# Mutating a minibinder against sporulation protein YqfC

The target was YqfC, a bacterial sporulation protein from the Terrabacteria group, and the sequence used may represent just one domain of it.

Target sequence: MKMIDKIKNYIYDPKMSVHIYKNKVNIVNYVEIEHFDSNKVIVSTDDGNITVEGKNLVVSKLLGNEILISGDIKQIELR

The site lay mostly on its strands, where hydrophobic side chains sit among polar ones and the backbone offers hydrogen-bonding partners. The binder was a 69-residue miniprotein that faced this surface with its second and third helices and the loop between them.

Starting design: PRELIDAARNTFEYYVPEILPEEQEEAGRQVLKLLRVALRNPKTISAETVAINATGVLKWFVERSRELQ

Predicted structure:
């Protein structure tokens, strides 16, 4: 699988999309923030909850329906 | 609780002088969004957590304001 296919897959989700970078996670088209602290950020979407777990997590941008979470990311659970 | 509100307000007031006037309303809305989550979860989200995350979003606006000057 090529980089182009990987990019298309995560951009194309019409209900929500999760963009993972080095020490950053951007969630697009989220509905609400359910919880945040230095170890866990929980975000609701139309397609279920996303839980980001790690260390030193900080919400570092909230723009429209986007949330950027920075820190030492250990696990991302889609539920 | 009063301490959650104070954390959000004090953090906002600390950074607002470095944010362009036209960006200050949006910066305030983002801090208020975090505060509302904390007020719904006052036993699990501390004032320190509010201050840290408000700082996170406010620093984005400070850097944006510095770039536009």

All structures and binding outcomes described here were computed, and none was measured in an assay. Each trial mutated the best design so far and was compared with it. Residues belong to the binder unless labelled as the target's.

## Trial 1: V57I

V57, on helix 3, packed against target V59 and L62. Lengthening it to isoleucine was predicted to weaken binding, and the starting design was retained. I57 touched the same residues, so the contacts offered no clear explanation, though the extra carbon may have crowded an already snug fit.

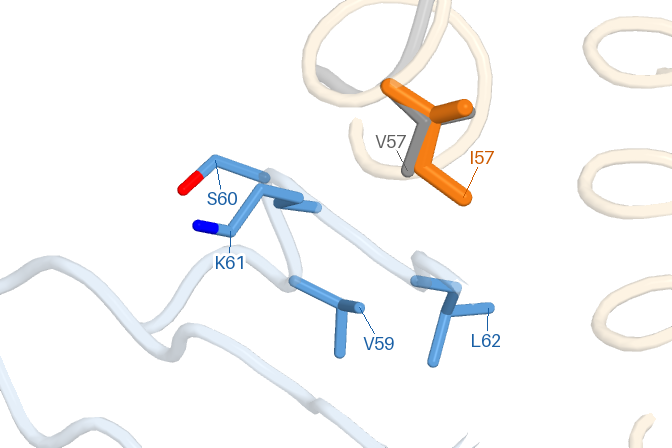
V57I beside target V59 and L62, with the old side chain in gray, the new one in orange and target residues in blue. Here and below, any dashes link polar atoms that lie close in one sampled model; only those that persist from model to model count as bonds in the text.

## Trial 2: L34H and N53F

L34, on helix 2, lay against target F36, V59 and L62. N53, on helix 3, touched target F36 and hydrogen-bonded to the backbone of target V59. The double mutant was a far poorer predicted binder and was dropped. It could not be placed reliably on the target. Histidine brings polarity to a hydrophobic patch and phenylalanine cannot make asparagine's hydrogen bond, so either could have been responsible.

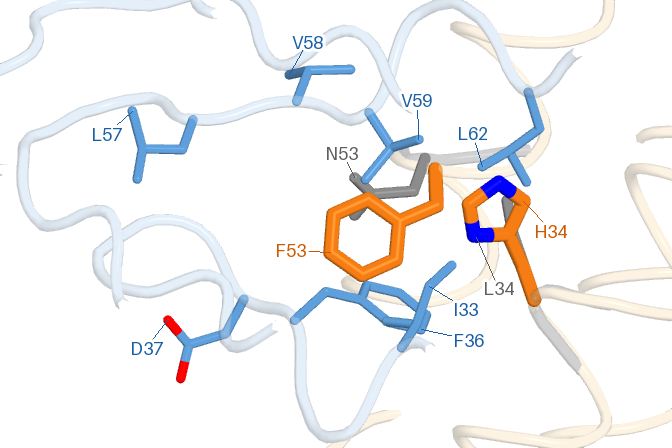
L34H and N53F, overlaid on the earlier design's pose, near target F36, V59 and L62.

## Trial 3: V37A and I45F

V37, on helix 2, rested on target I33 and F36, while I45, in the loop, rested on target H35 and F36. The calculation disfavored the pair, and neither was kept. Both new residues retained their partners and R40 gained packing with target E32, but N41 lost its hydrogen bond to the backbone of target E34. A smaller side chain near a larger one may have shifted the loop.

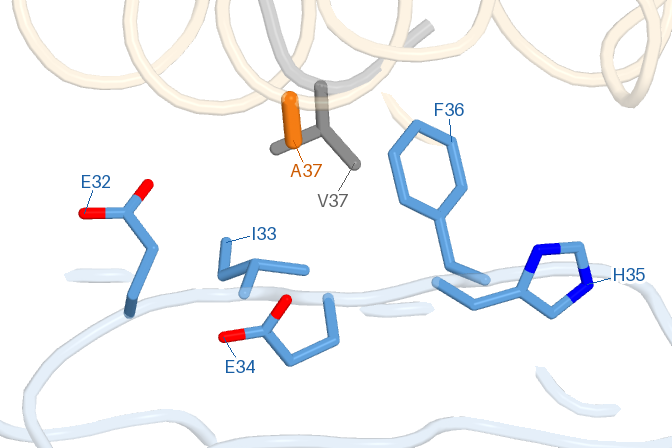
V37A with target I33, F36 and their neighbors.

## Trial 4: L34F and R40K

L34 covered target F36, V59 and L62. R40, on helix 2, formed a salt bridge with target E32 and a hydrogen bond to the backbone of target I33. These mutations were expected to reduce affinity sharply and were discarded. F34 additionally reached target I33, but K40 only grazed target E32, and the N41 hydrogen bond disappeared. Lysine preserves the charge yet lacks arginine's broad hydrogen-bonding head, a plausible cost, although the bulkier F34 may also have contributed.

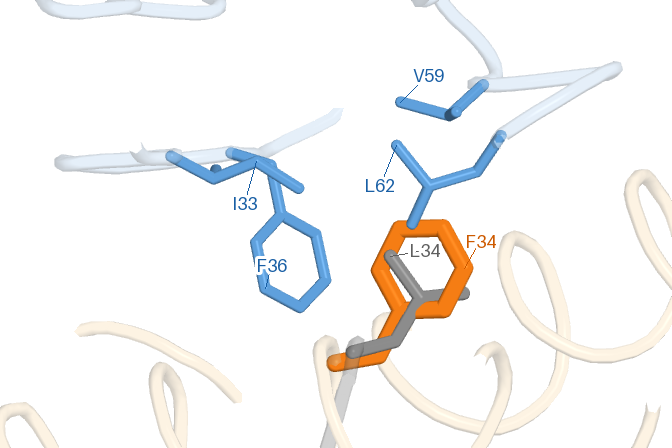
L34F among target I33, F36, V59 and L62.

## Trial 5: Q30N and V50E

Q30, on helix 2, packed against target L62 and hydrogen-bonded to its backbone. V50, on helix 3, lightly brushed target F36. The modelled interface deteriorated severely, so the starting design stayed. No dependable binding arrangement emerged. Asparagine may have been too short to replace glutamine, or glutamate may have put a charge too near the hydrophobic patch.

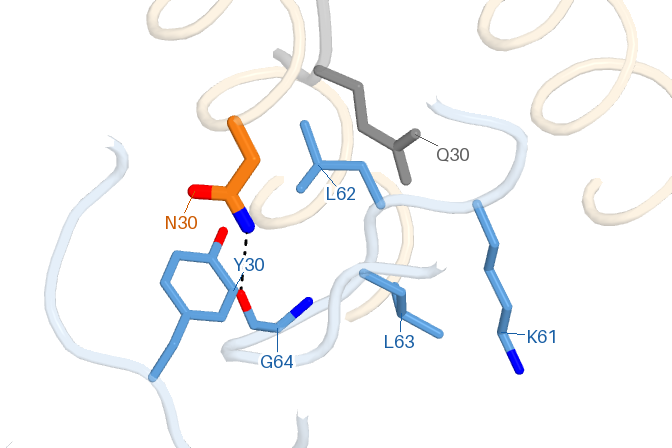
Q30N near target L62, L63 and G64.

## Trial 6: Q30R

Arginine alone now replaced Q30, with its side-chain and backbone contacts to target L62. Predicted binding was essentially unchanged, and the mutation was not adopted. R30 lost the hydrogen bond but packed against target L62 and L63, while K33 gained packing with target Y30. The added contact may have offset the lost bond.

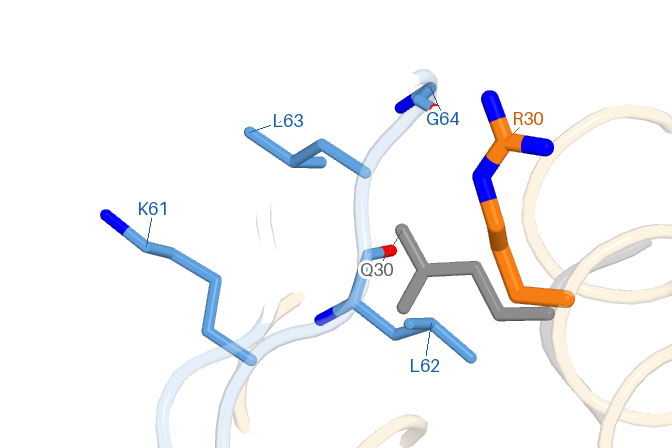
Q30R alongside target L62 and L63.

## Trial 7: L34F and N53D

This trial changed L34 and N53, which both touched target F36, with N53 also bonding to the backbone of target V59. The variant was strongly disfavored by the calculation and set aside. Its position on the target was uncertain. Aspartate resembles asparagine in shape but is charged and lacks its hydrogen-bond donor, which could matter here. Its effect could not be separated from that of F34.

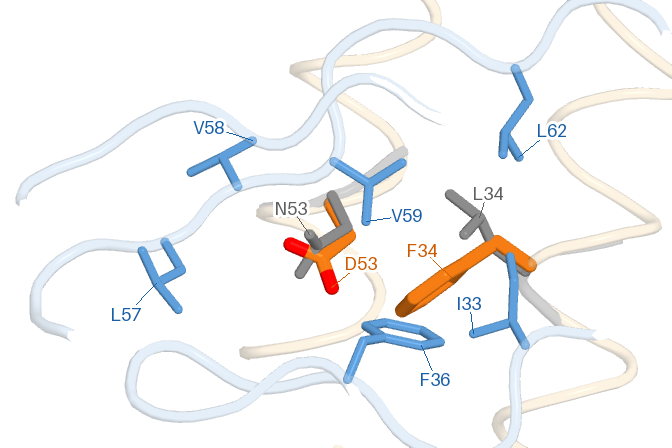
L34F and N53D, superimposed on the earlier design's pose, with target F36, V59 and L62.

## Trial 8: G56A

G56, on helix 3, made only glancing contact with target V58, V59 and S60. Alanine was predicted to strengthen binding, and G56A was carried forward. A56 touched the same residues just as lightly, while E26 gained packing against target L63. Alanine favors helices more than glycine does, so it may have steadied helix 3 while remaining small enough to fit.

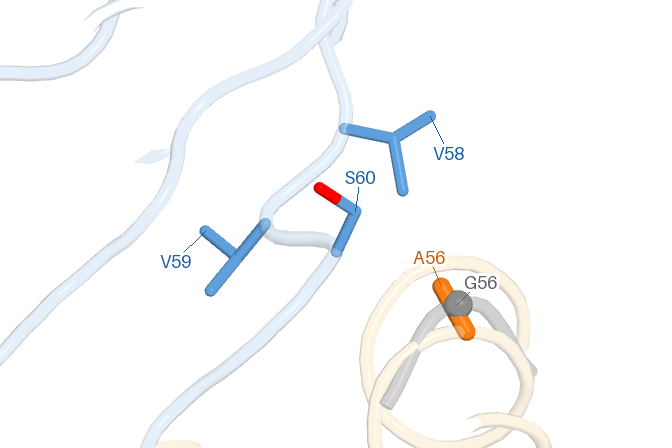
G56A facing target V58, V59 and S60.

## Trial 9: T44S and N53V

T44, in the loop, skimmed target H35, and N53 held the backbone of target V59 while touching target F36. Predicted binding weakened greatly, and both mutations were rejected. S44 skimmed target H35 and D37. V53 packed against target F36 and V59 but made no hydrogen bond. That loss seemed the likelier cause, though N53V was not tested alone.

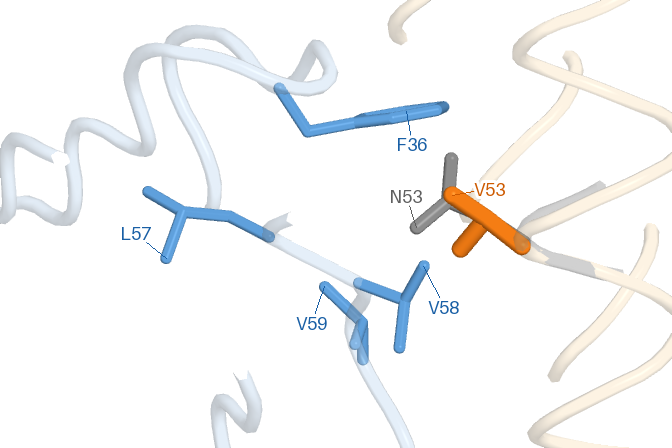
N53V near target F36 and V59.

## Trial 10: I45S

I45 packed against target H35 and F36. With serine there, expected affinity stayed about level, and isoleucine was retained. S45 had no persistent contact with the target, but V37 picked up target H35. The packing of this loop residue therefore appeared dispensable.

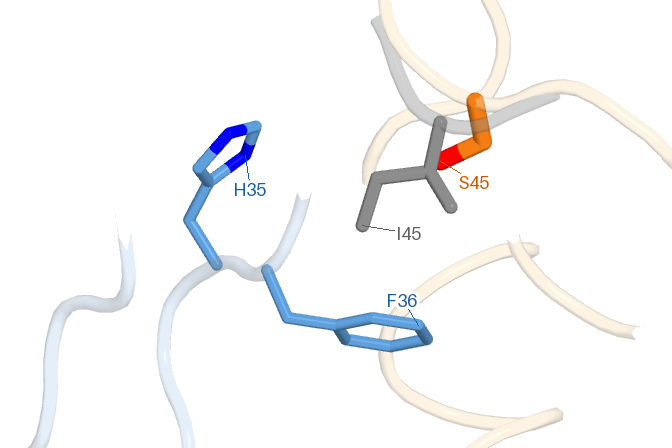
I45S beside target H35 and F36.

## Trial 11: Q24R and F61Y

Q24, on helix 2, had no lasting target contact, and F61, on helix 3, only brushed target L62 and L63. The pair gave a better predicted binder, and both joined G56A in the best design so far. R24 remained out of steady contact, whereas Y61 hydrogen-bonded to the backbone of target L62. Q30 gained a bond to the backbone of target G64, and V37 packed against target H35. Tyrosine's added hydroxyl offered a plausible explanation, but an indirect contribution from R24 could not be excluded.

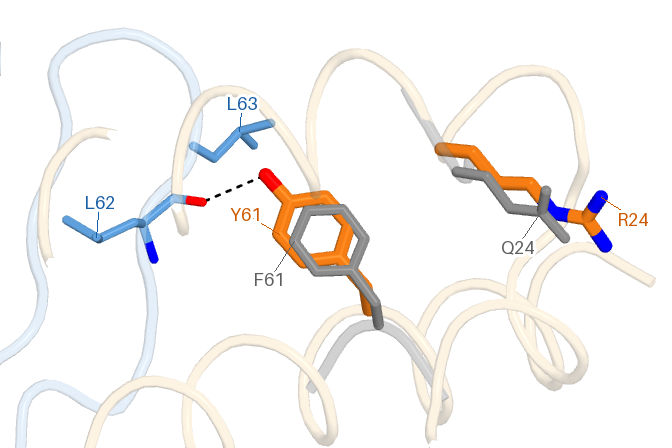
Q24R and F61Y, with target L62 and L63.

## Trial 12: V57A

V57, seated on target V59 and L62, was shortened to alanine. The modelled interface deteriorated, and valine stayed. A57 hardly reached either partner. Y61 gained packing with target L63, but E26 lost it, and Q30 lost its bond to target G64. Together with V57I, this suggested a space closely matched to valine.

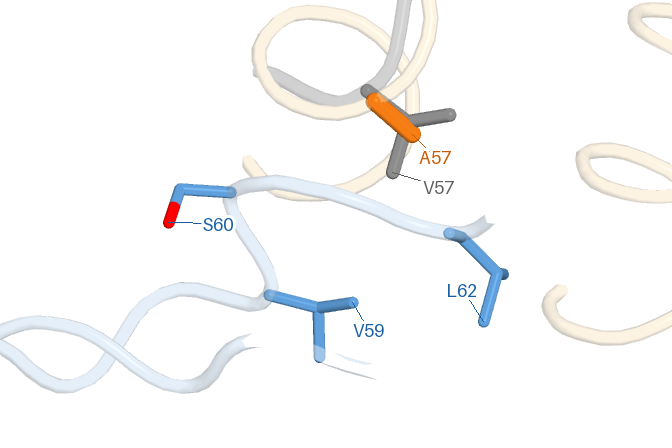
V57A opposite target V59 and L62.

## Trial 13: V37K and I52T

V37 packed against target I33, H35 and F36, while I52, on helix 3, just touched target V58. The combination was expected to reduce affinity greatly and was abandoned. The calculation found no convincing placement for it. Lysine may have forced a charge onto a largely nonpolar surface, and threonine may have made helix 3 less stable.

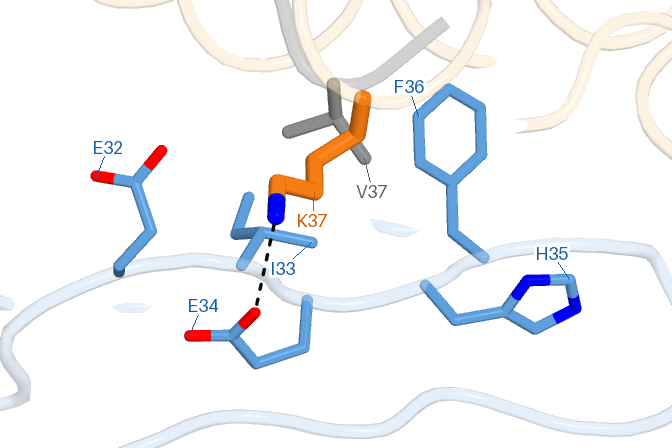
V37K near target I33, H35 and F36.

## Trial 14: V37M and W60F

V37 rested on target I33, H35 and F36, and W60, on helix 3, on target K61 and L63. This variant was a much poorer predicted binder and was not kept. M37 added target E34 to its contacts, F60 kept tryptophan's partners, and Y61 gained target L63. However, E26 lost its packing and N41 its hydrogen bond. The longer methionine may have displaced the loop, or the smaller ring may have covered the target less well.

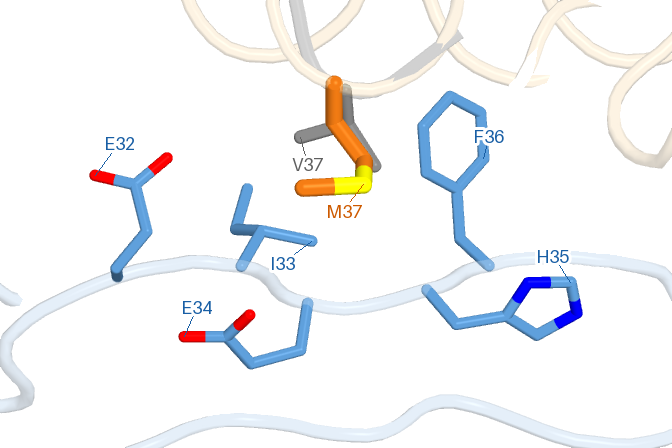
V37M with target I33, E34, H35 and F36.

## Trial 15: K33I and A56I

In the best design so far, K33, on helix 2, hydrogen-bonded to target Y30 and the backbone of target G64. A56 lightly touched target V58, V59 and S60. The two isoleucines were predicted to weaken binding markedly, and neither was adopted. I33 of the binder only grazed target Y30 and I33, while I56 packed against target V58 and S60. R36 gained a salt bridge with target E32, but E26 and Q30 lost their bonds to target G64. Removing lysine's amine, adding bulk at position 56, or both may have undone this polar network.

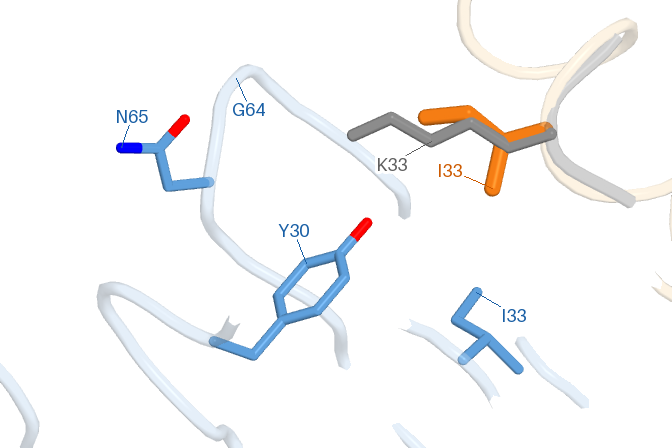
K33I near target Y30, I33 and G64.

## Trial 16: L34Y and I45N

L34 now packed against target F36 and L62, and I45 against target H35 and F36. The calculation heavily disfavored these mutations, and both were dropped. No trustworthy complex was obtained. Because position 45 had tolerated polar serine, the large, hydroxyl-bearing Y34 was the stronger suspect.

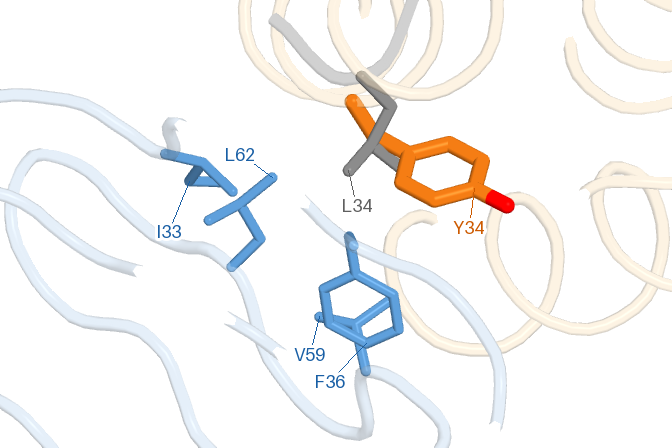
L34Y amid target I33, F36, V59 and L62.

## Trial 17: T44E

T44 had only a faint contact with target H35. Glutamate made no appreciable difference to predicted binding and was not carried forward. E44 touched target H35 just as faintly, suggesting that this loop position lay too far toward the edge for the charge to matter.

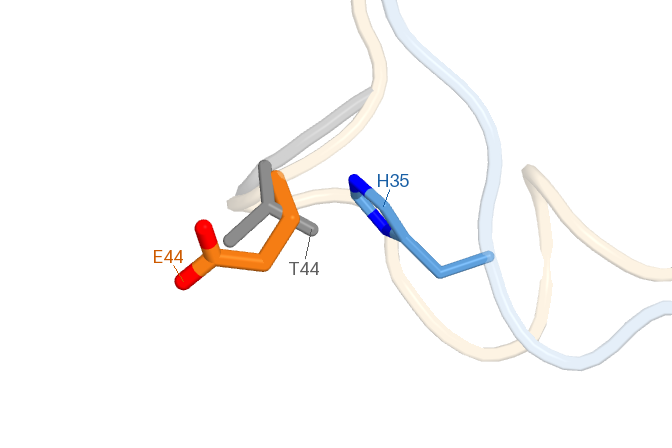
T44E next to target H35.

## Trial 18: V57Y

Tyrosine replaced V57, which packed against target V59 and L62. The modelled interface deteriorated badly, and valine was retained. Y57 added contact with target S60, but E26 lost its packing on target L63, and both E26 and Q30 lost their bonds to target G64. The ring probably wedged this end of the interface apart.

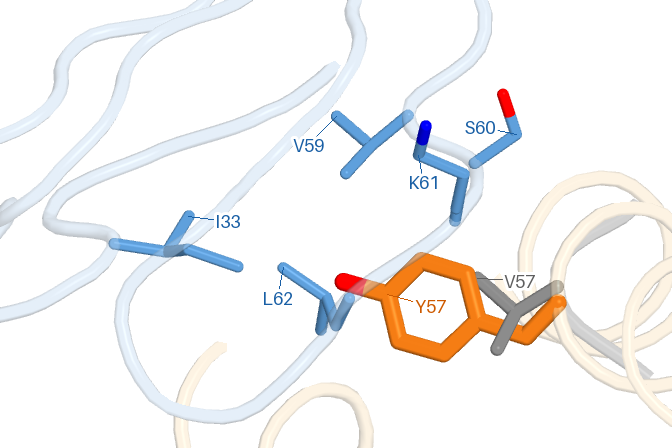
Close-up of V57Y with target V59, S60 and L62.

## Trial 19: I45V

I45, against target H35 and F36, was trimmed to valine. The variant was about as good a predicted binder, so the best design so far stood. V45 kept target F36 but lost target H35. As with serine, reducing the packing here seemed to cost little.

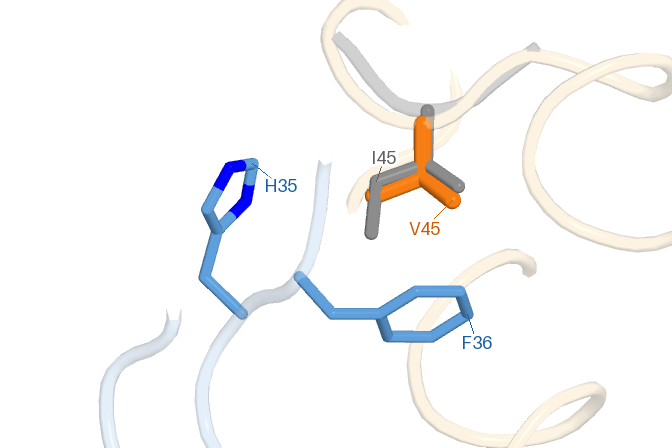
I45V by target H35 and F36.

## The resulting design

The best design overall carried Q24R, G56A and F61Y. It was a far better predicted binder than the start, and its interface was modelled with confidence.

Final design: PRELIDAARNTFEYYVPEILPEEREEAGRQVLKLLRVALRNPKTISAETVAINATAVLKWYVERSRELQ

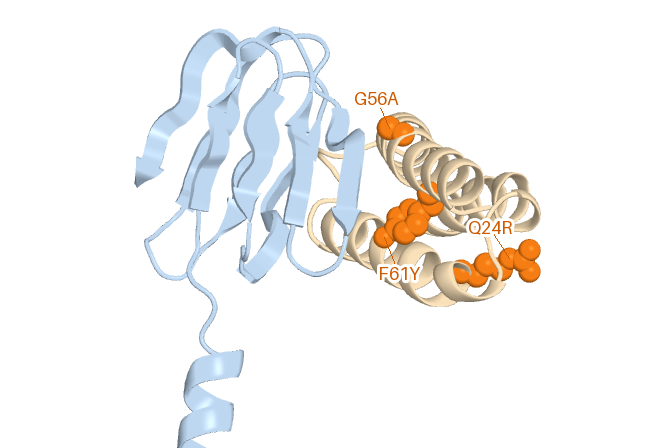
The whole final complex, with the target in pale blue, the binder in pale orange and the side chains that differ from the start as orange spheres.

## What YqfC wants from a binder

The predictions favor a closely fitted hydrophobic center, with L34, V37 and V57 covering target I33, F36, V59 and L62, flanked by T49 on target F36 and D37 and by W60 on target K61 and L63. The evidence is clearest at position 57, where valine was favored over both smaller and larger residues. Every variant that changed L34 or V37 was also disfavored, although each carried another mutation.

Around this center, the predictions favor polar side chains that reach the target's backbone: R40 to target I33, N41 to target E34, N53 to target V59, Y61 to target L62, and E26, Q30 and K33 to target G64. R40 also pairs with target E32, and K33 with target Y30. Alanine is preferred to glycine at position 56, probably for helix stability. There is more freedom at position 30, which tolerated arginine, at 44, which tolerated glutamate, and at 45, which tolerated serine or valine.

The calculations argue against adding bulk or charge to the center and against trading backbone hydrogen bonds for hydrophobic bulk. Several larger side chains touched more of the target, yet their variants lost hydrogen bonds elsewhere and were poorer predicted binders.